Design review of a minibinder against a Vibrio radical SAM protein

A histidine on one of the target's strands stood out in this site, with a tyrosine, a glutamine and an aspartate of the starting binder gathered around it. The target was a radical SAM core domain-containing protein from Vibrio, possibly a single domain of it, and the binder was 71 residues long. All structures and binding verdicts here came from prediction, and none was measured.

Target sequence: MFDVKQSVADYLNIIVTHACNMKCAFCIDEYRNEDVFVSLEHVEKALKFAKKKNVKDILLIGGEPTLHPQIVEIAKLTKSYGFRVILTTNYTKHDVVKALDGIVDCFNISFYSQRELPKQCDFVSDLTIHAIIHRKQLNTREKLDSFIDKYREYAHLKFSTLTVCNDWTEKMQSVPYLDSLPVKKMVLFNEIEGMEYRGCVIKRHDIILNPGADQSYKAHTNGQIVKSWKKDLIALSSVA

Starting binder: MKTYKRKIFPIDEEVLEKLKKNGFSEDYLKNIAEKIKERGVSGIVVQFGGQDLIFRLDENDNLLLEIDILE

Folding the sequences together gives this model.
Amino acid sequence: MFDVKQSVADYLNIIVTHACNMKCAFCIDEYRNEDVFVSLEHVEKALKFAKKKNVKDILLIGGEPTLHPQIVEIAKLTKSYGFRVILTTNYTKHDVVKALDGIVDCFNISFYSQRELPKQCDFVSDLTIHAIIHRKQLNTREKLDSFIDKYREYAHLKFSTLTVCNDWTEKMQSVPYLDSLPVKKMVLFNEIEGMEYRGCVIKRHDIILNPGADQSYKAHTNGQIVKSWKKDLIALSSVA
Amino acid sequence: MKTYKRKIFPIDEEVLEKLKKNGFSEDYLKNIAEKIKERGVSGIVVQFGGQDLIFRLDENDNLLLEIDILE
């Protein structure tokens, strides 16, 4: 944990929708595939909150943000408040991603399969390819090396191990070869262990050095702004 | 055609002013340097605008910034 004079988190997540056109077993969104789209009113509430907290970056996330019918308008609204905008997408809606090019500052492209990925040279916005390492994906050094060899010229590359969020992720988290890589340890700002391998950062979500160090805010589709990935639990408990 | 190239910057006056404009105070940077030494790690990774900044120490314990730049 850095000094109290430091910003606790330099970013705010806006969950724009829970709708998603892919069913990834490692998704941390427990409301996935619920067709709930955040309103522009709730987005603006989140942006005003973010200004008050002096964050610099807004992360547009969710299920699949490109399914939001107003995603271009949301991105433009977010930029109008003076933020840097990062949008996480599975890159299945190419026309929507292209419409966002030059509006968002960075696309964070989630790799879920061996589909062809976009190249930085085709985009104005910065491009990062983010891949998960788990027991069934990139699960050997040779597979990781082949992935790096192929995609290092496409975009900025980053990797993460699984965050445990269900029985599947718990069973699939272990990837022992990472411990054998000839690299020195690093530390992420949020007290997760990191590694640099062949110029790529690997975030070890399976090695948390200080639990609870992630104090980032999440703006949910219902307009609530909390530090939890769960919506307001008080409202949920009242259903009983 | 632009691709990302890894660059290593000593934190001179120009780099420091750019970092300060982006919210990295001198106290913040001092704390990063101290943390690298305290933890015995090769560097500290900070998320910035969708990519990662890597802070390291040189052989004289001076802070270095390592970042991918699109060229």
């Amino acid at each position: 944990m850095f000094d109290v004079k430091q910003s606790v988190a330099d970013y705010l997540n806006i969950i724009v929708t829970h709708a998603c056109n892919m069913k990834c077993a490692f998704c941390i969104d427990e409301y996935r595939n619920e067709d709930v789209f955040v309103s522009l009113e709730h987005v603006e509430k989140a942006l005003k909150f973010a200004k008050k907290k002096n964050v610099k970056d807004i992360l547009l996330i969710g299920g699949e943000p490109t399914l939001h019918p107003q995603i271009v308008e949301i991105a433009k609204l977010t930029k109008s408040y003076g933020f840097r905008v990062i949008l996480t997408t599975n890159y299945t809606k190419h026309d929507v991603v292209k419409a966002l090019d030059g509006i968002v500052d960075c696309f964070n492209i989630s790799f879920y399969s061996q589909r062809e990925l976009p190249k930085q040279c085709d985009f104005v916005s910065d491009l990062t390819i983010h891949a998960i390492i788990h027991r069934k994906q990139l699960n050997t050094r040779e597979k990781l090396d082949s992935f790096i060899d192929k995609y290092r010229e496409y975009a900025h590359l980053k990797f993460s191990t699984l965050t445990v969020c269900n029985d599947w992720t718990e069973k699939m988290q272990s990837v022992p070869y990472l411990d054998s890589l000839p690299v020195k340890k690093m530390v992420l700002f949020n007290e997760i262990e990191g590694m640099e391998y062949r110029g790529c950062v690997i975030k070890r979500h399976d090695i948390i050095l200080n639990p609870g160090a992630d104090q980032s805010y999440k703006a949910h589709t219902n307009g609530q702004i909390v530090k939890s990935w769960k919506k307001d639990l008080i409202a949920l408990s009242s259903v009983a | 055609m632009k691709t990302y190239k890894r660059k290593i910057f000593p934190i001179d006056e120009e780099v420091l002013e750019k970092l300060k404009k982006n919210g990295f105070s001198e106290d913040y940077l001092k704390n990063i340097a101290e943390k690298i030494k305290e933890r015995g790690v090769s560097g500290i990774v900070v998320q910035f605008g969708g990519q990662d900044l890597i802070f390291r120490l040189d052989e004289n314990d001076n802070l270095l910034l390592e970042i991918d730049i699109l060229e």

That histidine was target H156, met by binder Y4, Q51 and D68. Elsewhere, binder residues 42 to 45 paired backbone to backbone with target K185, V187 and F189, and the binder's second helix lay against target F2. Each design was made from the best one so far, called the working design, and compared with it.

The predicted outcome of Y28Q with E66Y was essentially no difference in engagement of the target, and neither was kept. Binder Y28, on the second helix, had rested against target F2 and F189, whereas glutamine found no lasting partner. Tyrosine at 66 made no stable contact either, but removed a negative charge near target E196. The effects may have been small or may have cancelled.

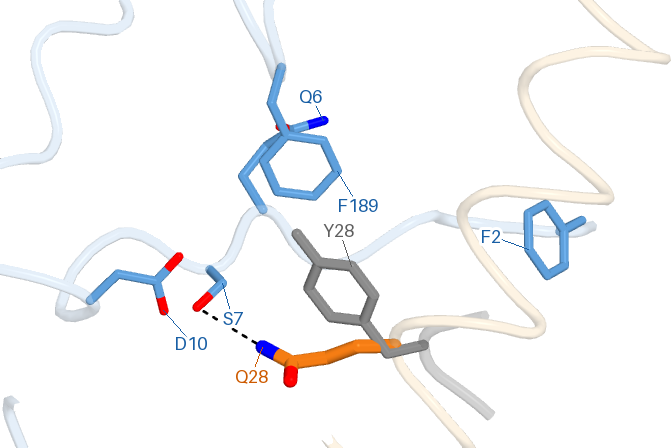
Y28Q near target F2 and F189, with the old side chain gray, the new one orange and target residues blue. Dashes in these pictures mark polar contacts in a single prediction; the text counts only contacts that most of the models share.

G49F likely made a poorer binder than the working design. The backbone of this loop glycine had hydrogen-bonded to target D57. Phenylalanine gave up that bond and leaned on target R84 and D105. Glycine allows backbone shapes that other residues resist, and the loop may have needed that freedom.

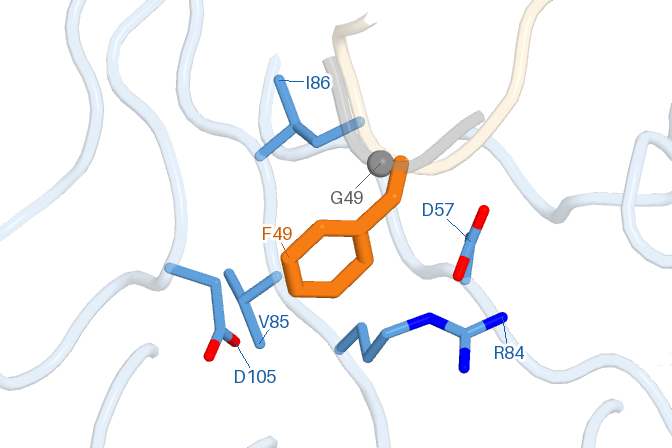
G49F with target D57, R84 and D105.

For predicted binding, Q51E was harmful. On the binder's third strand, glutamine had lain against target H156, while glutamate only grazed target K158. Binder Y28 picked up a contact with target V8, which did not compensate. A negative charge was plausibly unwelcome so near target D126.

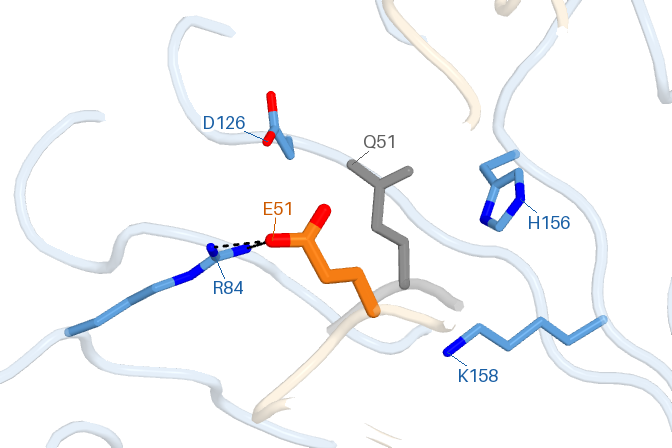
Q51E with target D126, H156 and K158.

The computed outcome of V41R with G50P, both in binder loops, was a loss. Arginine kept valine's contacts with target K185, M186 and V187 and added a salt bridge to E193. Proline touched target C106 and exchanged glycine's backbone hydrogen bond to T128 for bonds to H156 and K158. Binder Y4 and I54 also stopped pressing on target Q120 and M186, respectively. Neither change could be blamed alone.

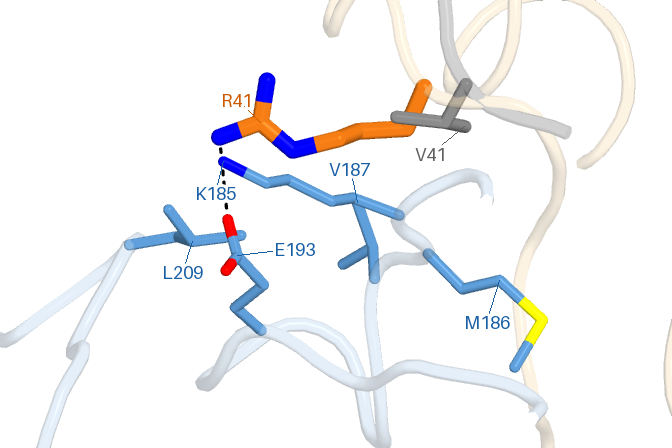
V41R with target K185, M186, V187 and E193.

N31F left the binder likely on par with the working design and was not carried forward. Asparagine on the second helix had only brushed target F2, whereas phenylalanine settled against target F2, V4 and F189. The ring suited this hydrophobic patch chemically, and the contacts did not explain why it brought no gain.

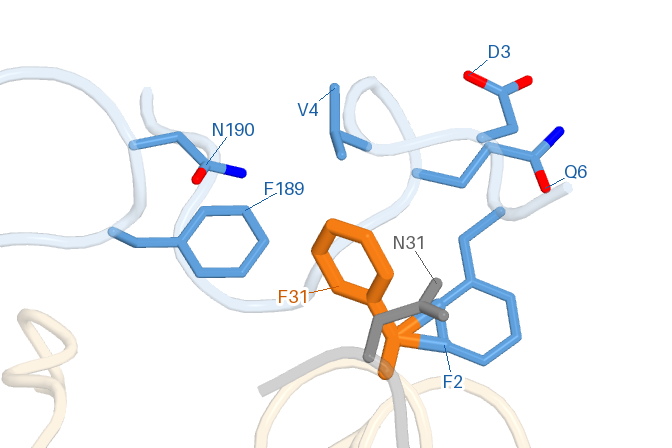
N31F with target F2, V4 and F189.

For modelled binding, V41Y with Q51M was detrimental. Tyrosine covered the same target stretch as valine, K185 to V187, and methionine stayed against target H156 as glutamine had. With the partners unchanged, the contacts revealed neither the cause nor which change was responsible.

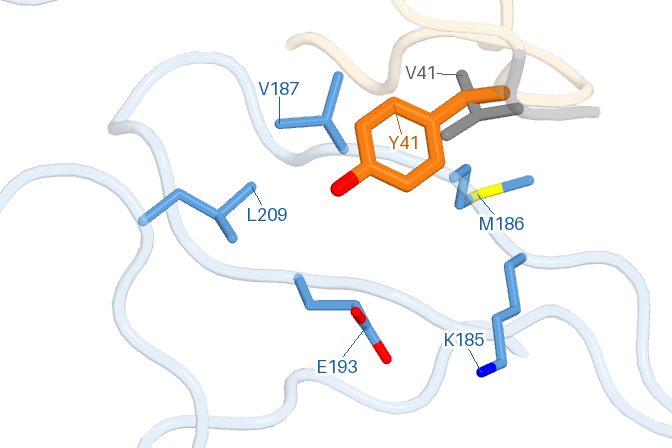
V41Y with target K185, M186 and V187.

The predicted outcome of Y4E with S42M was a large loss. Binder Y4, on the first strand, had hydrogen-bonded to target Q120 and D126 and nestled against Q120, A155 and H156. Binder S42 had touched target K184 and bonded to the backbone of K185. The new design could not be placed reliably on the target, so its contacts were unknown. Replacing a ring with an acid beside target D126 was a plausible cause, though methionine may have contributed.

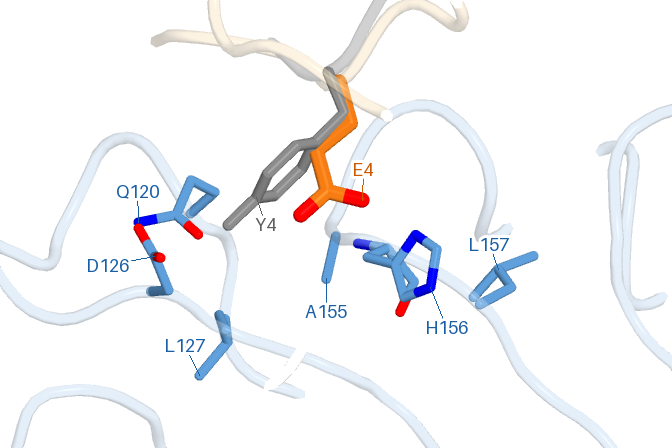
Y4E, with the variant laid onto the earlier design's pose, near target Q120, D126 and H156.

D27N with V45L likely gave a weaker binder than the working design. Binder position 27 had no lasting target contact before or after. Leucine at 45 retained valine's contacts with target M186, L188 and V201 and its backbone pairing, but binder G50 lost its bond to target T128 and binder Q51 came away from target H156. The larger side chain may have shifted the binder, although it was not tested alone.

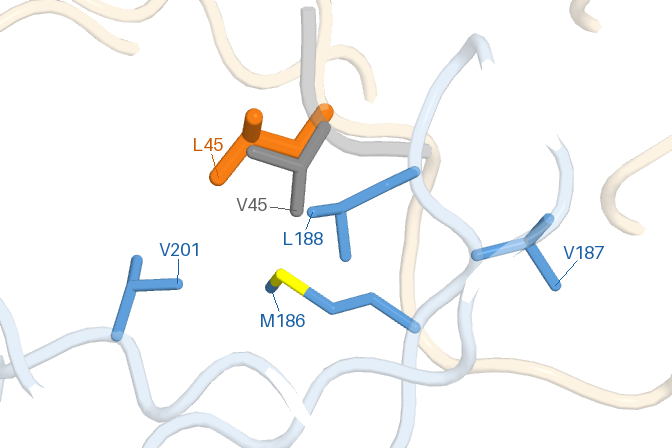
V45L with target M186, L188 and V201.

For binding to the target, R6P was predicted to be harmful. Arginine on the binder's first strand had formed a salt bridge with target E196 and a hydrogen bond to the backbone of G199. Proline kept neither and, lacking a backbone amide hydrogen, may also have disturbed the strand.

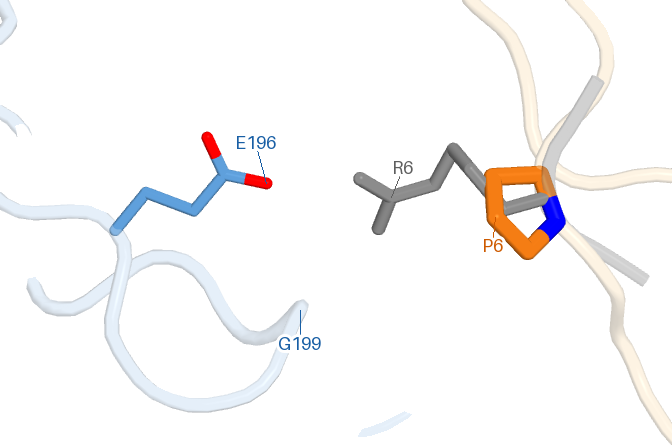
R6P with target E196 and G199.

The outcome of D68Y was a large loss in computed engagement. Aspartate on the binder's fourth strand had hydrogen-bonded to target H156. Tyrosine still touched the histidine but bonded instead to the backbone of target G199, while binder R6 lost its own bond there. Binder Q47 gained a contact with target F189. The histidine appeared to prefer a short polar partner at this position.

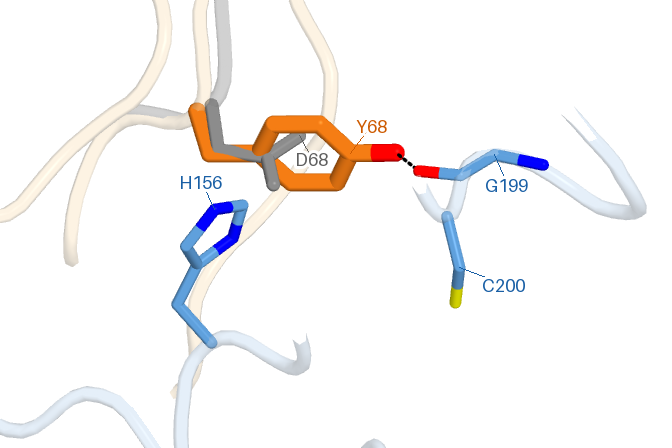
D68Y with target H156, G199 and C200.

Y4A likely produced a poorer binder than the working design. Alanine only skimmed target R152, giving up the tyrosine's hydrogen bonds and ring contacts, and binder D68 lost its hold on target H156 as well. This single change suggested that the tyrosine both gripped the target and steadied its neighbours.

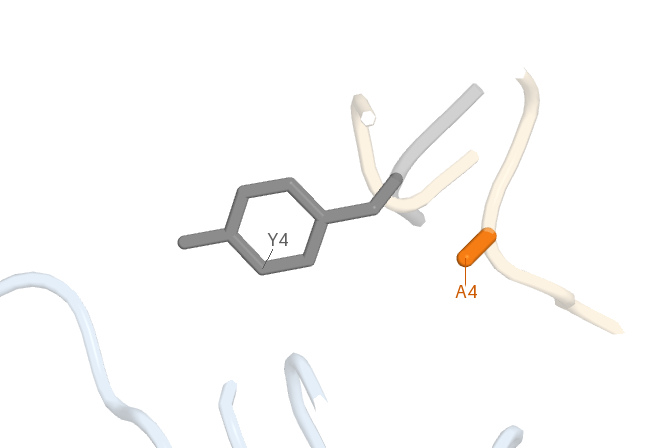
Y4A, with the old binder laid onto the new pose and no target residue close enough to be drawn.

For expected binding, L70T was harmful. Leucine on the binder's fourth strand had rested on target Q120, while the shorter, more polar threonine held no stable contact. The salt bridge from binder R6 to target E196 also disappeared. Leucine's reach probably helped seat this end of the sheet.

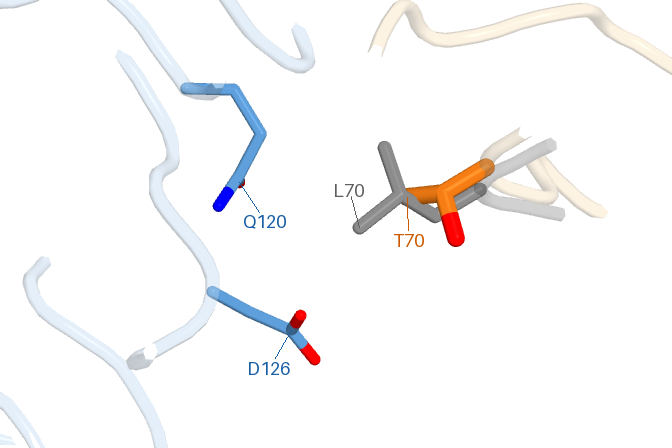
L70T with target Q120 and D126.

The predicted outcome of N22E with Q51K was an improvement, and both entered the working design. Binder position 22, on the first helix, went from having no regular partner to a salt bridge with target R84. Lysine at 51 kept the contact with target H156 and added a salt bridge to D126. Binder D52 gained a backbone hydrogen bond to target H156 and close contact with K158 and V201. Charge pairing was the likely reason, consistent with glutamate's poor showing at 51, but the credit could not be divided between the changes.

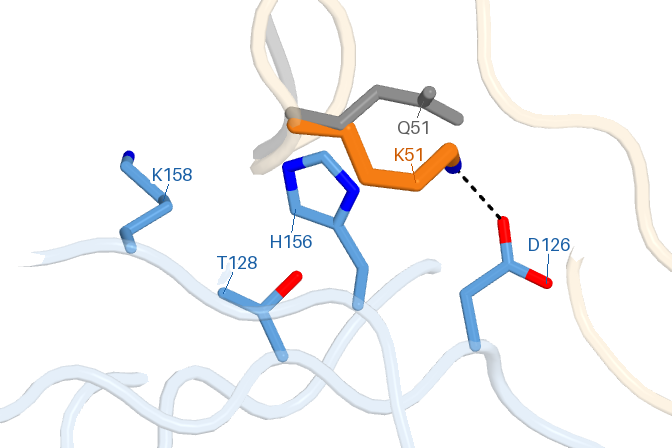
Q51K with target D126, H156 and K158.

G50A likely made a weaker binder than the new working design. Alanine touched target C106, and its backbone bonded to K158 in place of T128. Binder Y4 lost a bond to the backbone of target L127, and binder D52 loosened against target H156 and K158. Proline had also cost the T128 bond, suggesting that a side chain here repositioned the loop.

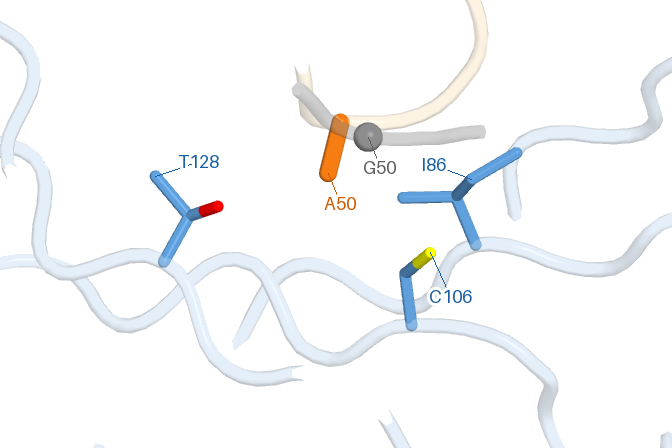
G50A with target I86, C106 and T128.

For predicted binding, Y4S with N31M was very harmful. Serine made only glancing contact with target R152, A155 and H156, losing tyrosine's bonds to Q120 and the L127 backbone. Methionine reached target F2 and F189, where asparagine had no lasting contact, while binder R6 and D52 both lost interactions. The earlier results for Y4A and N31F pointed to the missing tyrosine as the likelier cause.

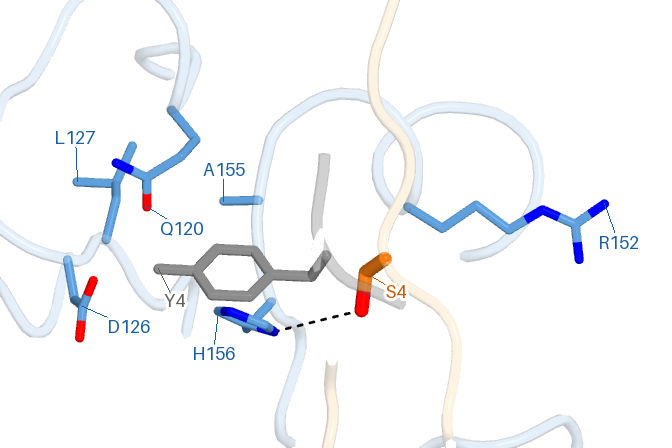
Y4S with target Q120, L127, R152, A155 and H156.

The computed outcome of S42D was an improvement, and it joined the working design. Like serine, aspartate lay against target K184 and bonded to the backbone of K185. Binder G43 gained backbone pairing with target K185, and binder D52 a salt bridge to target K158, while binder R6 lost its bridge to target E196 and binder V41 its contact with target M186. An acid may have suited the neighbouring target lysines, although it formed no salt bridge with them.

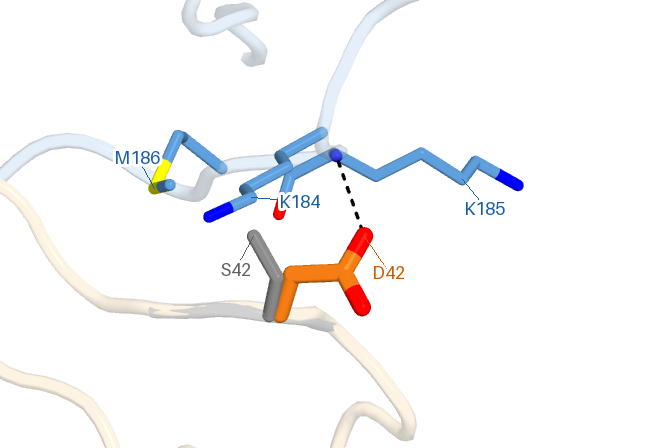
S42D with target K184, K185 and M186.

G49F with D52N likely gave a poorer binder than the working design. Phenylalanine again traded the backbone bond to target D57 for contact with R84 and D105. Asparagine, on the third strand, stayed against target K158 and V201 but lost the salt bridge to K158 and the backbone bond to H156. Amid other shifts, binder Y4 lost its bonds to target D126 and L127. G49F had already done harm alone and may have done so here.

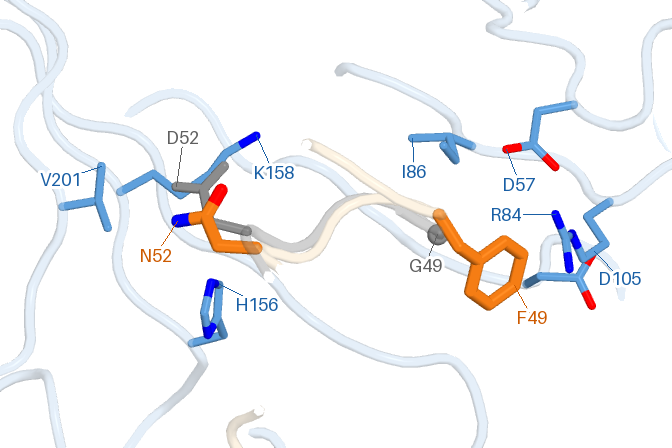
G49F and D52N with target D57, R84, D105, H156 and K158.

For modelled binding, D52N alone was inconsequential, and it was not kept. Asparagine gave up the salt bridge but still lay against target K158 and V201 and retained the backbone bond to H156. The charge therefore seemed dispensable, which implicated G49F in the preceding loss.

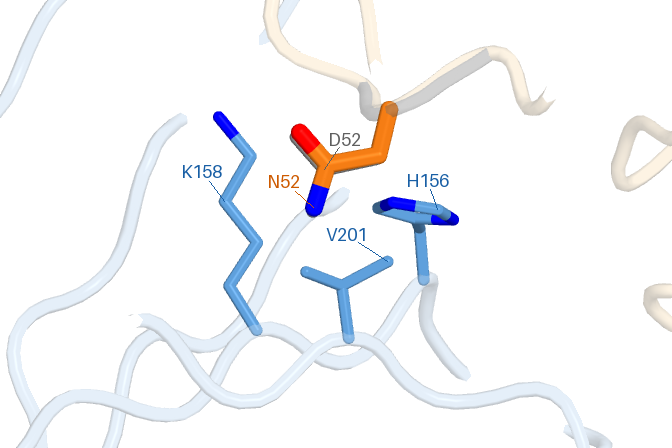
D52N with target H156, K158 and V201.

The best design overall carried N22E, S42D and Q51K. It was predicted to bind far better than the starting binder, with a confidently modelled interface.

Final binder: MKTYKRKIFPIDEEVLEKLKKEGFSEDYLKNIAEKIKERGVDGIVVQFGGKDLIFRLDENDNLLLEIDILE

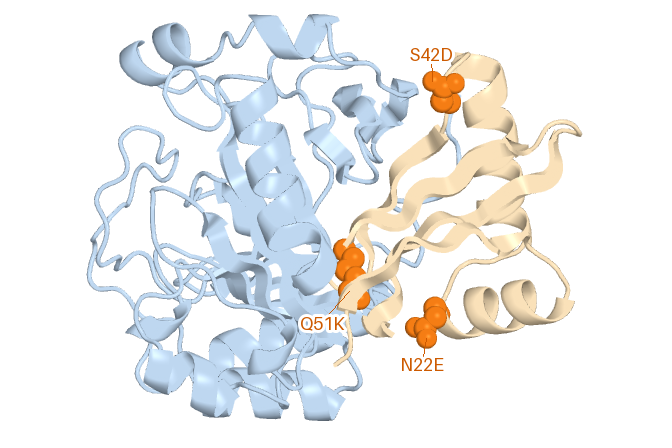
The whole final complex, with the target pale blue, the binder pale orange and the side chains of N22E, S42D and Q51K as orange spheres.

Around target H156, the predictions favored a binder with tyrosine at 4 reaching target Q120 and D126, a short hydrogen-bonding aspartate at 68, and leucine at 70 against target Q120. They favored glycines at binder 49 and 50, whose backbones met target D57 and T128. Along target K185 to F189, the best design kept its backbone pairing, with aspartate at binder 42 and the compact hydrophobic valine at 45. Complementary charges were also favored, namely binder E22 facing target R84 and binder K51 facing target D126, though these were only tested together.

The predictions argued against removing the ring at binder 4, putting proline at 6, adding side chains at 49 or 50, placing an acid at 51, enlarging 68 to tyrosine or shortening 70 to threonine. Larger residues at 41 and 45 lost only in combination with other changes, so they remained suspect rather than excluded. Extra hydrophobic contact from binder 31 to target F2 brought no predicted gain, and the charge at binder 52 mattered little.